User: The target is the ribosomal protein S18 acetylase RimI from Myroides: MTIRNAVSADIPQLQLIYQQQFQALQAYQPDYFKADLPAIDFLQETIDADDCEFIIAEDKGIIIGMVALFIEETLPYECFVPHRYLNFADIYVVPSYRNQAIGRQLIAEVKRWAATKKVDYIELLVLKQNVQAYELYLREAFEPVHTVMRYTIK

The starting design is a 93-residue minibinder: RLREIEVPEASFNRALARNRWRQVPLPDGRSAVPVRLPLPDGMQLILLVSRSRDDDFLARDVFLRDPDGEVQRASEPARVDVRDGRVFVRARL

Here is the predicted structure of the unmutated complex.
Amino acid sequence: MTIRNAVSADIPQLQLIYQQQFQALQAYQPDYFKADLPAIDFLQETIDADDCEFIIAEDKGIIIGMVALFIEETLPYECFVPHRYLNFADIYVVPSYRNQAIGRQLIAEVKRWAATKKVDYIELLVLKQNVQAYELYLREAFEPVHTVMRYTIK
Amino acid sequence: RLREIEVPEASFNRALARNRWRQVPLPDGRSAVPVRLPLPDGMQLILLVSRSRDDDFLARDVFLRDPDGEVQRASEPARVDVRDGRVFVRARL
């Protein structure tokens, strides 16, 4: 198994692994997410840009895990303290490869990548139903800083 | 001062797609999708976007950041117009 930055040749497999991630989001919250396939332009632009990256886990030529990373700055409203941060937007490990520390190894690469980018923190969103990911992030020294609460009108 | 900022539609759609599940709260309590677009000469366009109608987007706020980090904020919301493979934002900055 190898962890590396994605290249353009990886795009077909990235589309498929992203589809699996959207299917997982849909399964967690079917009223709010649909399965989808990302545009090739989105994938190519992310690979090409200096302020974004896909990092992948590969086994025998097959992508089995990925993360998507975007350097961002806090929205420039006057009531927000300015920060430059890493948006840890996506992480996915194929189910048959879970519980083999691949997620932890991907997070370690995210932390190394972030260290080269002069960012103040790494921030992510995790769905409430994804308890395994939430517990992994706690073990990796992430802490909750924001909760979205919803009251559904019937 | 009224400015018209033009970007390729593909760039707008890609920036919008990055955040499809990541709406952020604004200081006024409403939610929007942030759209961050690089412009020539190290400038950056930042839009806080919501749908106003079936096909239309409204940029509730528009920011223009220069390479030195200085920010101009539009005084009012701006419509996001899509024509001929381009996206136009007319903002009073």

Where does it sit on the target?

Reply: The binder's first helix lies against target D41, F42, E45 and F70, and the loop after it reaches target F22 and L125. The binder's strands cradle target E72, E73 and a loop carrying L75, P76 and Y77. All structures and binding effects here are computed estimates that would need confirming by experiment. Each candidate is made by editing the template, the best binder so far.

User: What's the verdict on R to H at position 20 with R to K at position 65?

Reply: Unfavourable, with weaker predicted binding. In the template, binder R20 only grazes target D36, while binder R65 forms a salt bridge with target E73. Lysine keeps the charge but has less reach, which might weaken that pairing. The candidate has no reliable pose, so its new contacts are unknown.

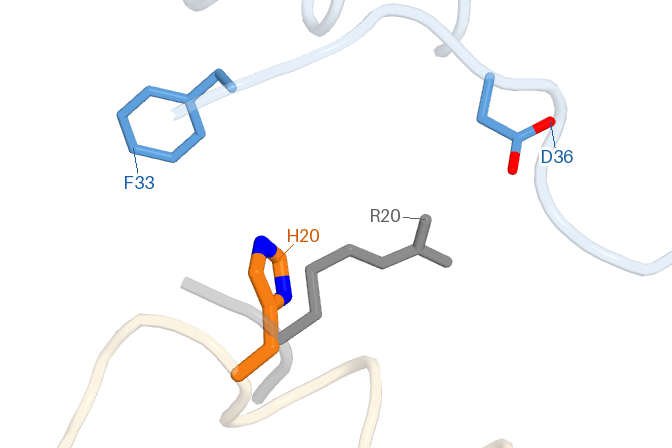
R to H at position 20 near target F33 and D36, with the old side chain gray, the new one orange and target residues blue. Here and below, any dashes link polar atoms that lie close in one sampled model; only those that persist from model to model count as bonds in the text.

User: With I to Q at position 46 and R to A at position 73, does the binder hold the target more tightly than the template does?

Reply: No; predicted binding is weaker. Binder I46 rests on target P76, and binder R73 on target Y77. The candidate cannot be placed with confidence, but a polar glutamine and a small alanine plausibly cover those rings less well.

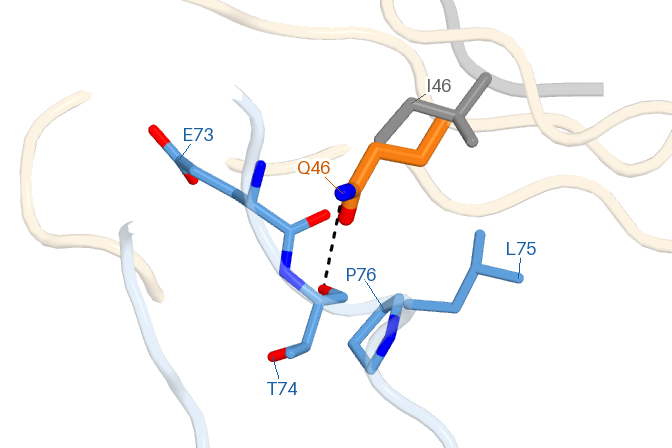
I to Q at position 46, beside target E73, T74, L75 and P76.

User: Is R to E at position 14, with P to Y at position 27, expected to increase affinity?

Reply: No; a decrease is expected. Binder R14 lies against target D41 and F42 and pairs with E45, so glutamate would bring a negative charge to an acidic patch. Binder P27 nestles against target Y77, C79 and F80, where tyrosine may be too large. With no dependable pose, both explanations are inferences.

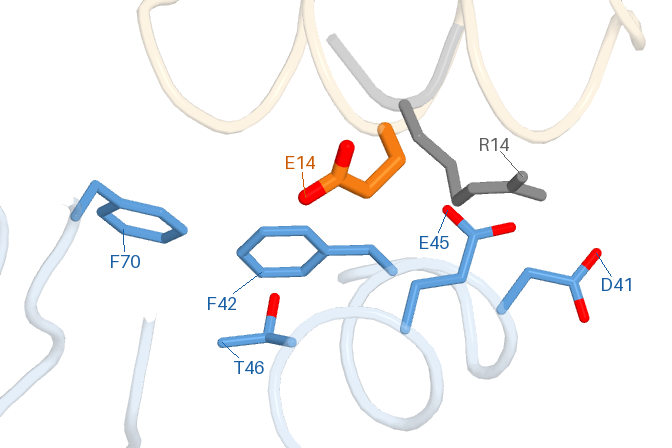
R to E at position 14, with target D41, F42 and E45.

User: Should Q to E at position 23 with S to T at position 31 be considered a downgrade?

Reply: No, a predicted upgrade, and this candidate becomes the template. Neither position touches the target steadily before or after, so direct contacts don't explain the gain. Threonine generally suits strands and might steady the binder's third one.

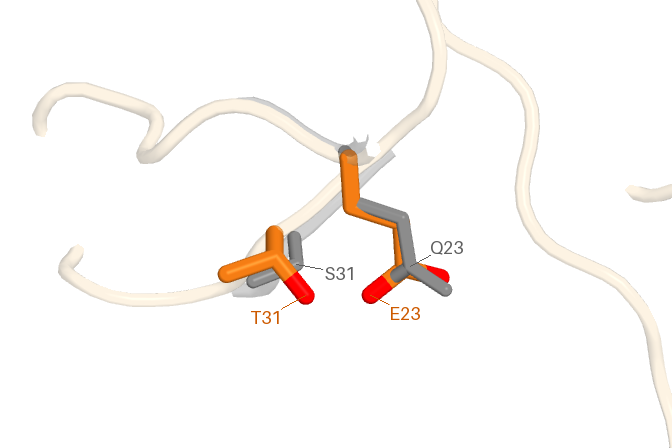
Q to E at position 23 and S to T at position 31, with no target residue near enough to draw.

User: Following R to H at position 18, R to P at position 20, I to M at position 46 and D to H at position 61, how does the binder compare with the template?

Reply: It is predicted to bind far worse. In the current template, binder R18 lies on target F42 and F70 and pairs with D51, while binder R20 lies on target F22 and pairs with D90. Binder I46 meets target P76, and binder D61 hydrogen-bonds to target Y77. The edits probably sacrifice both salt bridges, and proline may distort the loop, but no trustworthy pose emerges to show this.

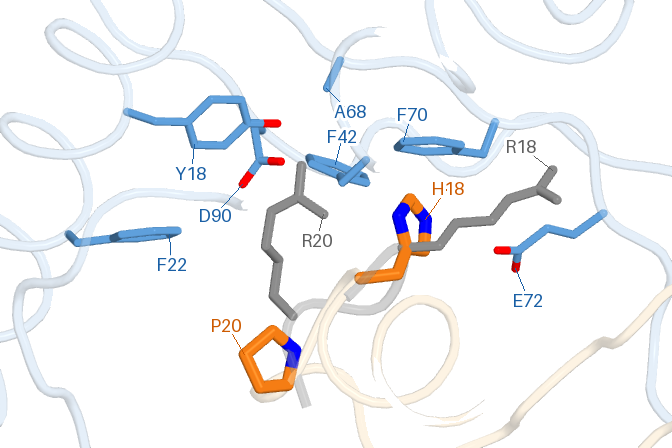
R to H at position 18 and R to P at position 20, among target F22, F42, F70 and D90.

User: What's the verdict on R to G at position 20 with R to Y at position 65?

Reply: Unfavourable, with much weaker predicted binding. The template's two arginines pair with target D90 and E73 respectively, and neither replacement is charged. Glycine also has no side chain to lay against target F22. The candidate's placement is uncertain, and the two effects can't be separated.

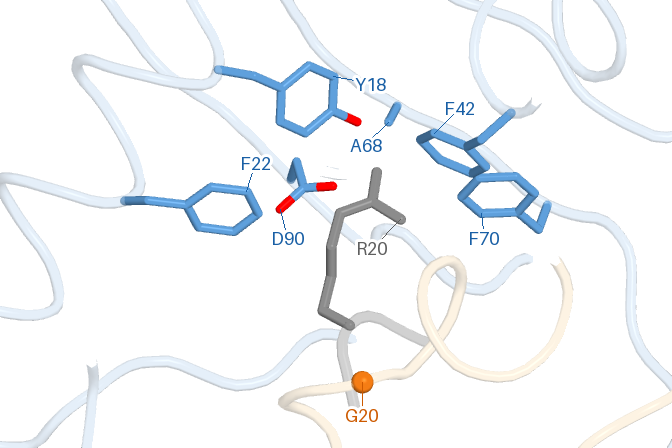
R to G at position 20, with target Y18, F22 and D90.

User: Does a candidate with R to V at position 22 and R to S at position 65 bind more tightly than the template?

Reply: No; modelled binding is far weaker, with no reliable pose. In the template, binder R22 leans on target L125, and binder R65 pairs with target E73, a salt bridge serine cannot make. Lysine, tyrosine and serine at position 65 all appear in poorer candidates, which suggests arginine matters there, although each comes with another edit.

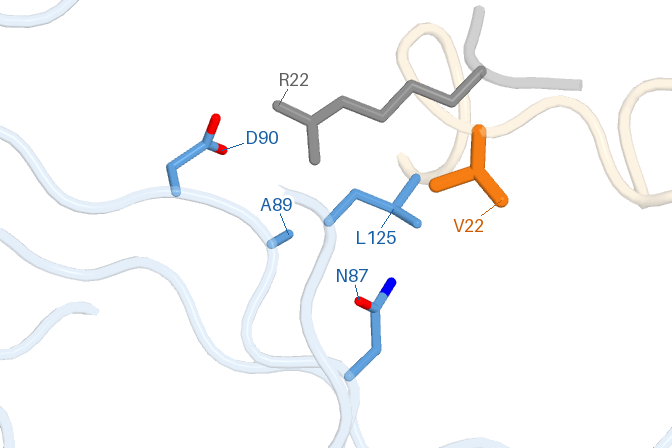
R to V at position 22, near target N87, A89, D90 and L125.

User: Is W to N at position 21, with R to N at position 22, expected to increase affinity?

Reply: Yes, an increase is expected, and both edits join the template. Binder W21, which meets target F22 in the starting design, has no steady partner going into this edit. Binder N21 sits against target A89 and hydrogen-bonds to its backbone and to target D90. Binder N22 trades arginine's contact with target L125 for a hydrogen bond to target Y85 and contact with N87.

Elsewhere, binder V24 gains contact with target L75, while binder R36 stops resting on target E72 and binder L48 leaves target Y77. Short amides, which both donate and accept hydrogen bonds, seem to suit the polar groups on these target strands, though the credit belongs to the pair.

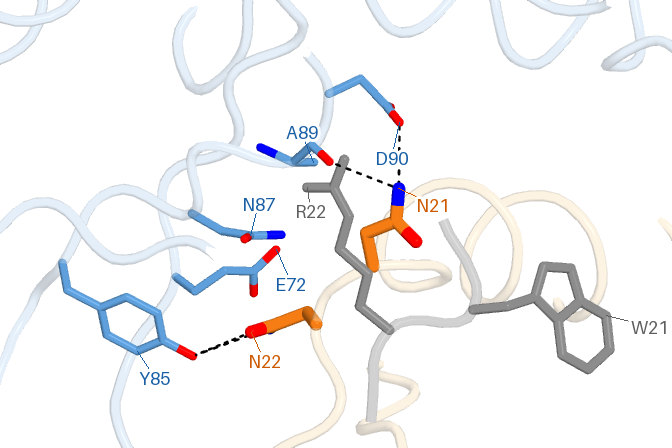
W to N at position 21 and R to N at position 22, overlaid near target Y85, N87, A89 and D90.

User: Is E to D at position 23 with L to F at position 48 a downgrade from the template?

Reply: Yes, a large predicted downgrade. Binder E23 only brushes target L125, whereas binder L48 sits against target L75. A rigid phenyl ring may crowd that target loop, but the candidate has no convincing pose, and the shorter aspartate could also contribute.

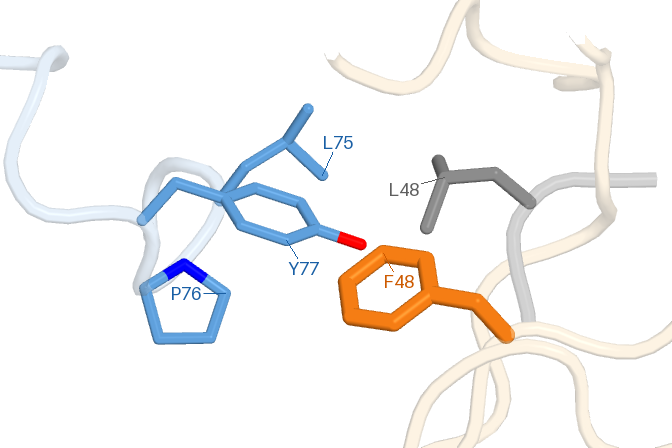
L to F at position 48, beside target L75, P76 and Y77.

User: How does the binder compare after R to K at position 14, R to P at position 18, L to H at position 26 and D to P at position 61?

Reply: It is computed to bind far worse than the template. There, binder R14 pairs with target D41 and E45. Binder R18 pairs with target D51 and E72, lies on F70 and hydrogen-bonds to the I71 backbone. Binder L26 and D61 both meet target Y77. The new contacts can't be established, but proline lacks a backbone amide hydrogen and could disrupt both the helix at 18 and the strand at 61.

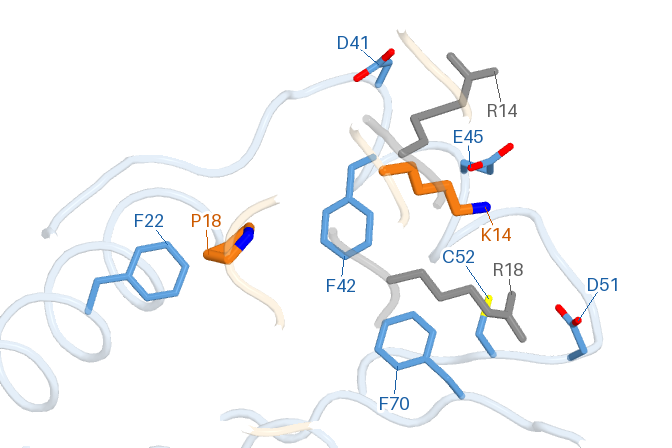
R to K at position 14 and R to P at position 18, overlaid near target D41, E45, D51 and F70.

User: What's the verdict on R to V at position 20, E to G at position 23, L to Y at position 48 and F to M at position 63?

Reply: Strongly unfavourable for predicted binding. Valine cannot reproduce binder R20's salt bridge to target D90, and glycine may loosen the binder loop near target L125. Tyrosine adds bulk beside target L75, while methionine removes the ring that binder F63 lays on target P76 and Y77. Any of these could matter, since no pose is dependable.

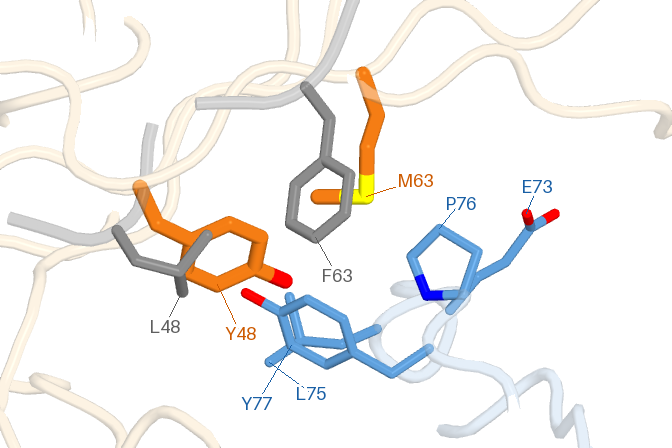
L to Y at position 48 and F to M at position 63, with target L75, P76 and Y77.

User: With L to V at position 48 and F to V at position 63, is binding tighter than the template's?

Reply: No; it is predicted to be far weaker. Binder V48 still touches target L75, but binder V63 keeps only target P76 and loses Y77. Binder R14 also leaves target F42, and binder V71 leaves target P76. New contacts from binder R36 to target E73 and from binder R73 to the target P76 backbone apparently don't compensate. Losing the aromatic ring at 63 is the likelier cause.

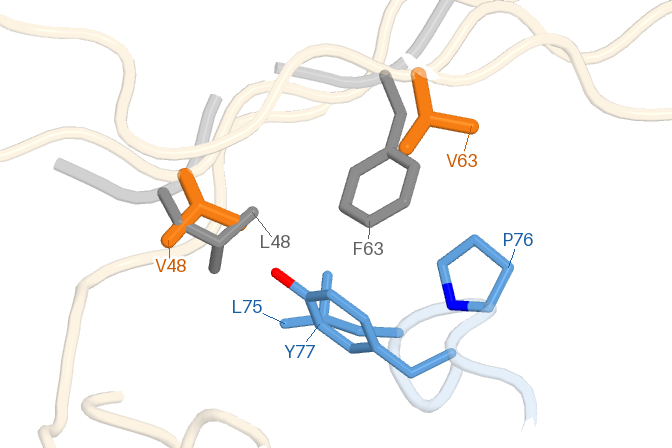
L to V at position 48 and F to V at position 63, beside target L75, P76 and Y77.

User: Is higher affinity expected from D to E at position 41, L to V at position 48, V to L at position 49 and V to I at position 82?

Reply: Yes, an increase is expected, and all four edits enter the template. Binder V48 keeps leucine's contact with target L75, which binder P34 now touches too. Binder positions 41, 49 and 82 have no steady target contact before or after, so any effect of theirs is presumably indirect. No single edit earns the credit, but valine is evidently tolerated at 48, which points further toward position 63 in the previous candidate.

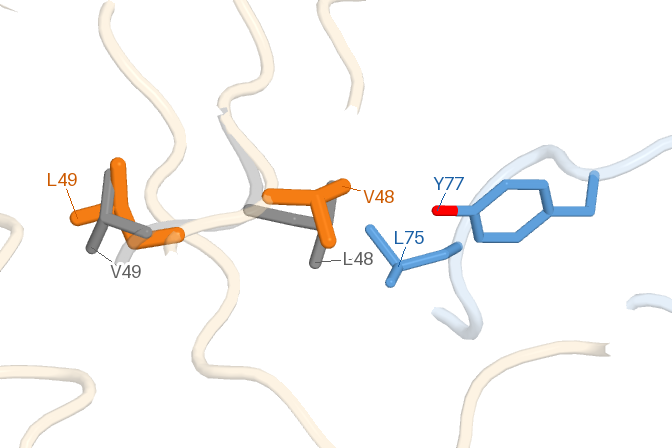
L to V at position 48 and V to L at position 49, with target L75 and Y77.

User: Should R to F at position 14, E to R at position 23, R to L at position 36 and F to N at position 63 count as a downgrade?

Reply: Yes, a large one in the predictions. Binder F14 touches target F42, E45 and T46 but lacks arginine's salt bridges. Binder L36 gives up a hydrogen bond to the target E73 backbone, and binder N63 reaches target P76 but not Y77.

There are gains: binder R23 settles against target L125, binder P25 meets target F80, and binder N19 and R73 hydrogen-bond to target E72 and the P76 backbone respectively. These seem to be worth less than the lost charge pairing and aromatic contact.

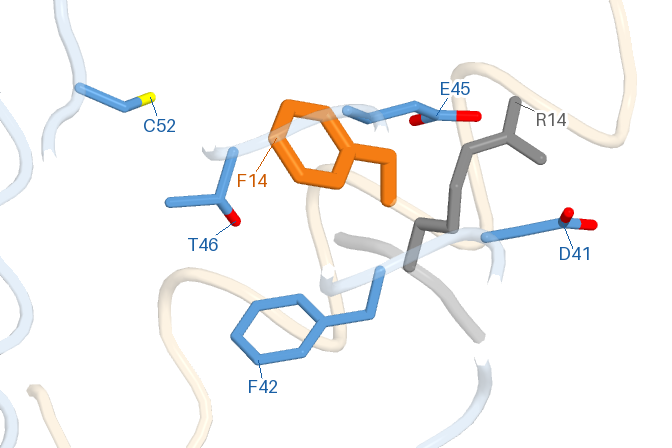
R to F at position 14, among target D41, F42, E45 and T46.

User: Following A to F at position 17, N to K at position 19, R to Y at position 20 and D to Y at position 61, how does the binder compare?

Reply: It is predicted to bind far worse than the template. There, binder A17 fits against target F42 and binder N19 skims target E72, while binder R20 pairs with target D90 and binder D61 hydrogen-bonds to target Y77. The three new rings may crowd the interface and displace those polar interactions, though the candidate's placement is too uncertain to tell.

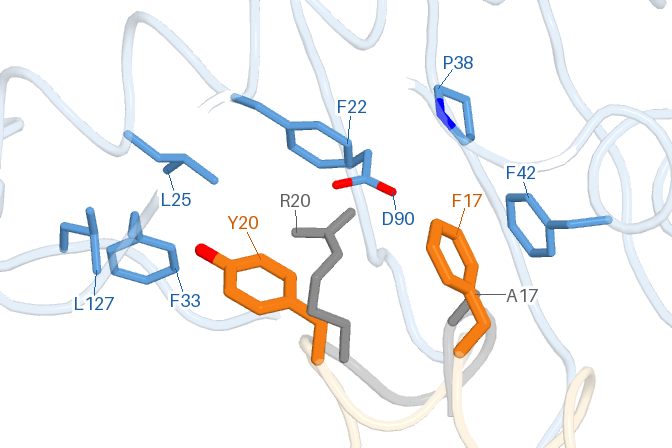
A to F at position 17 and R to Y at position 20, near target F22, F42 and D90.

User: Which design is best overall?

Reply: The current template, which has a confidently modelled interface and is predicted to bind far better than the start. It carries the edits to N21, N22, E23, T31, E41, V48, L49 and I82.

Its sequence is: RLREIEVPEASFNRALARNRNNEVPLPDGRTAVPVRLPLPEGMQLILVLSRSRDDDFLARDVFLRDPDGEVQRASEPARVDIRDGRVFVRARL

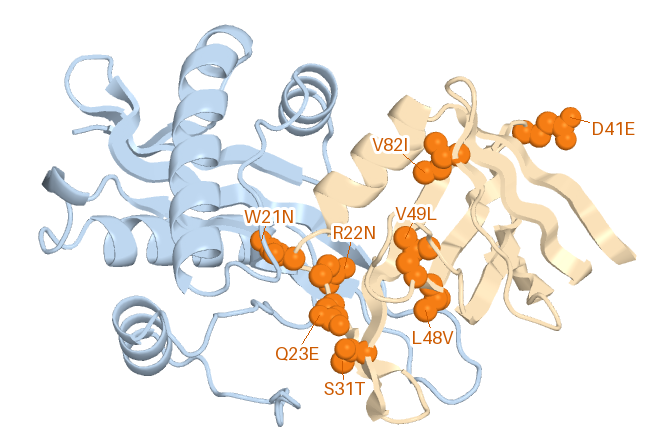
The whole final complex, with the target pale blue, the binder pale orange and side chains that differ from the start as orange spheres.

User: What does this target want from a binder?

Reply: The predictions favour arginines facing its acidic residues: binder R14 at target D41 and E45, binder R18 at target D51 and E72, binder R20 at target D90, and binder R65 at target E73. The first three also lie on target phenylalanines, so length probably counts alongside charge. Small hydrogen-bonding side chains at binder 21 and 22 suit target Y85, N87, A89 and D90.

Around the target's L75, P76 and Y77, they favour a snug, mostly nonpolar binder surface: aromatic F63, a modest aliphatic residue at 48, and L26, P27, P34, I46 and V71. Binder R73 and a hydrogen bond from binder D61 complete the cover on target Y77.

They disfavour removing those arginines, placing large rings at 17 or 48, losing the ring at 63, and putting proline at 18, 20 or 61. Because every candidate combines edits, each preference for a single position remains an inference.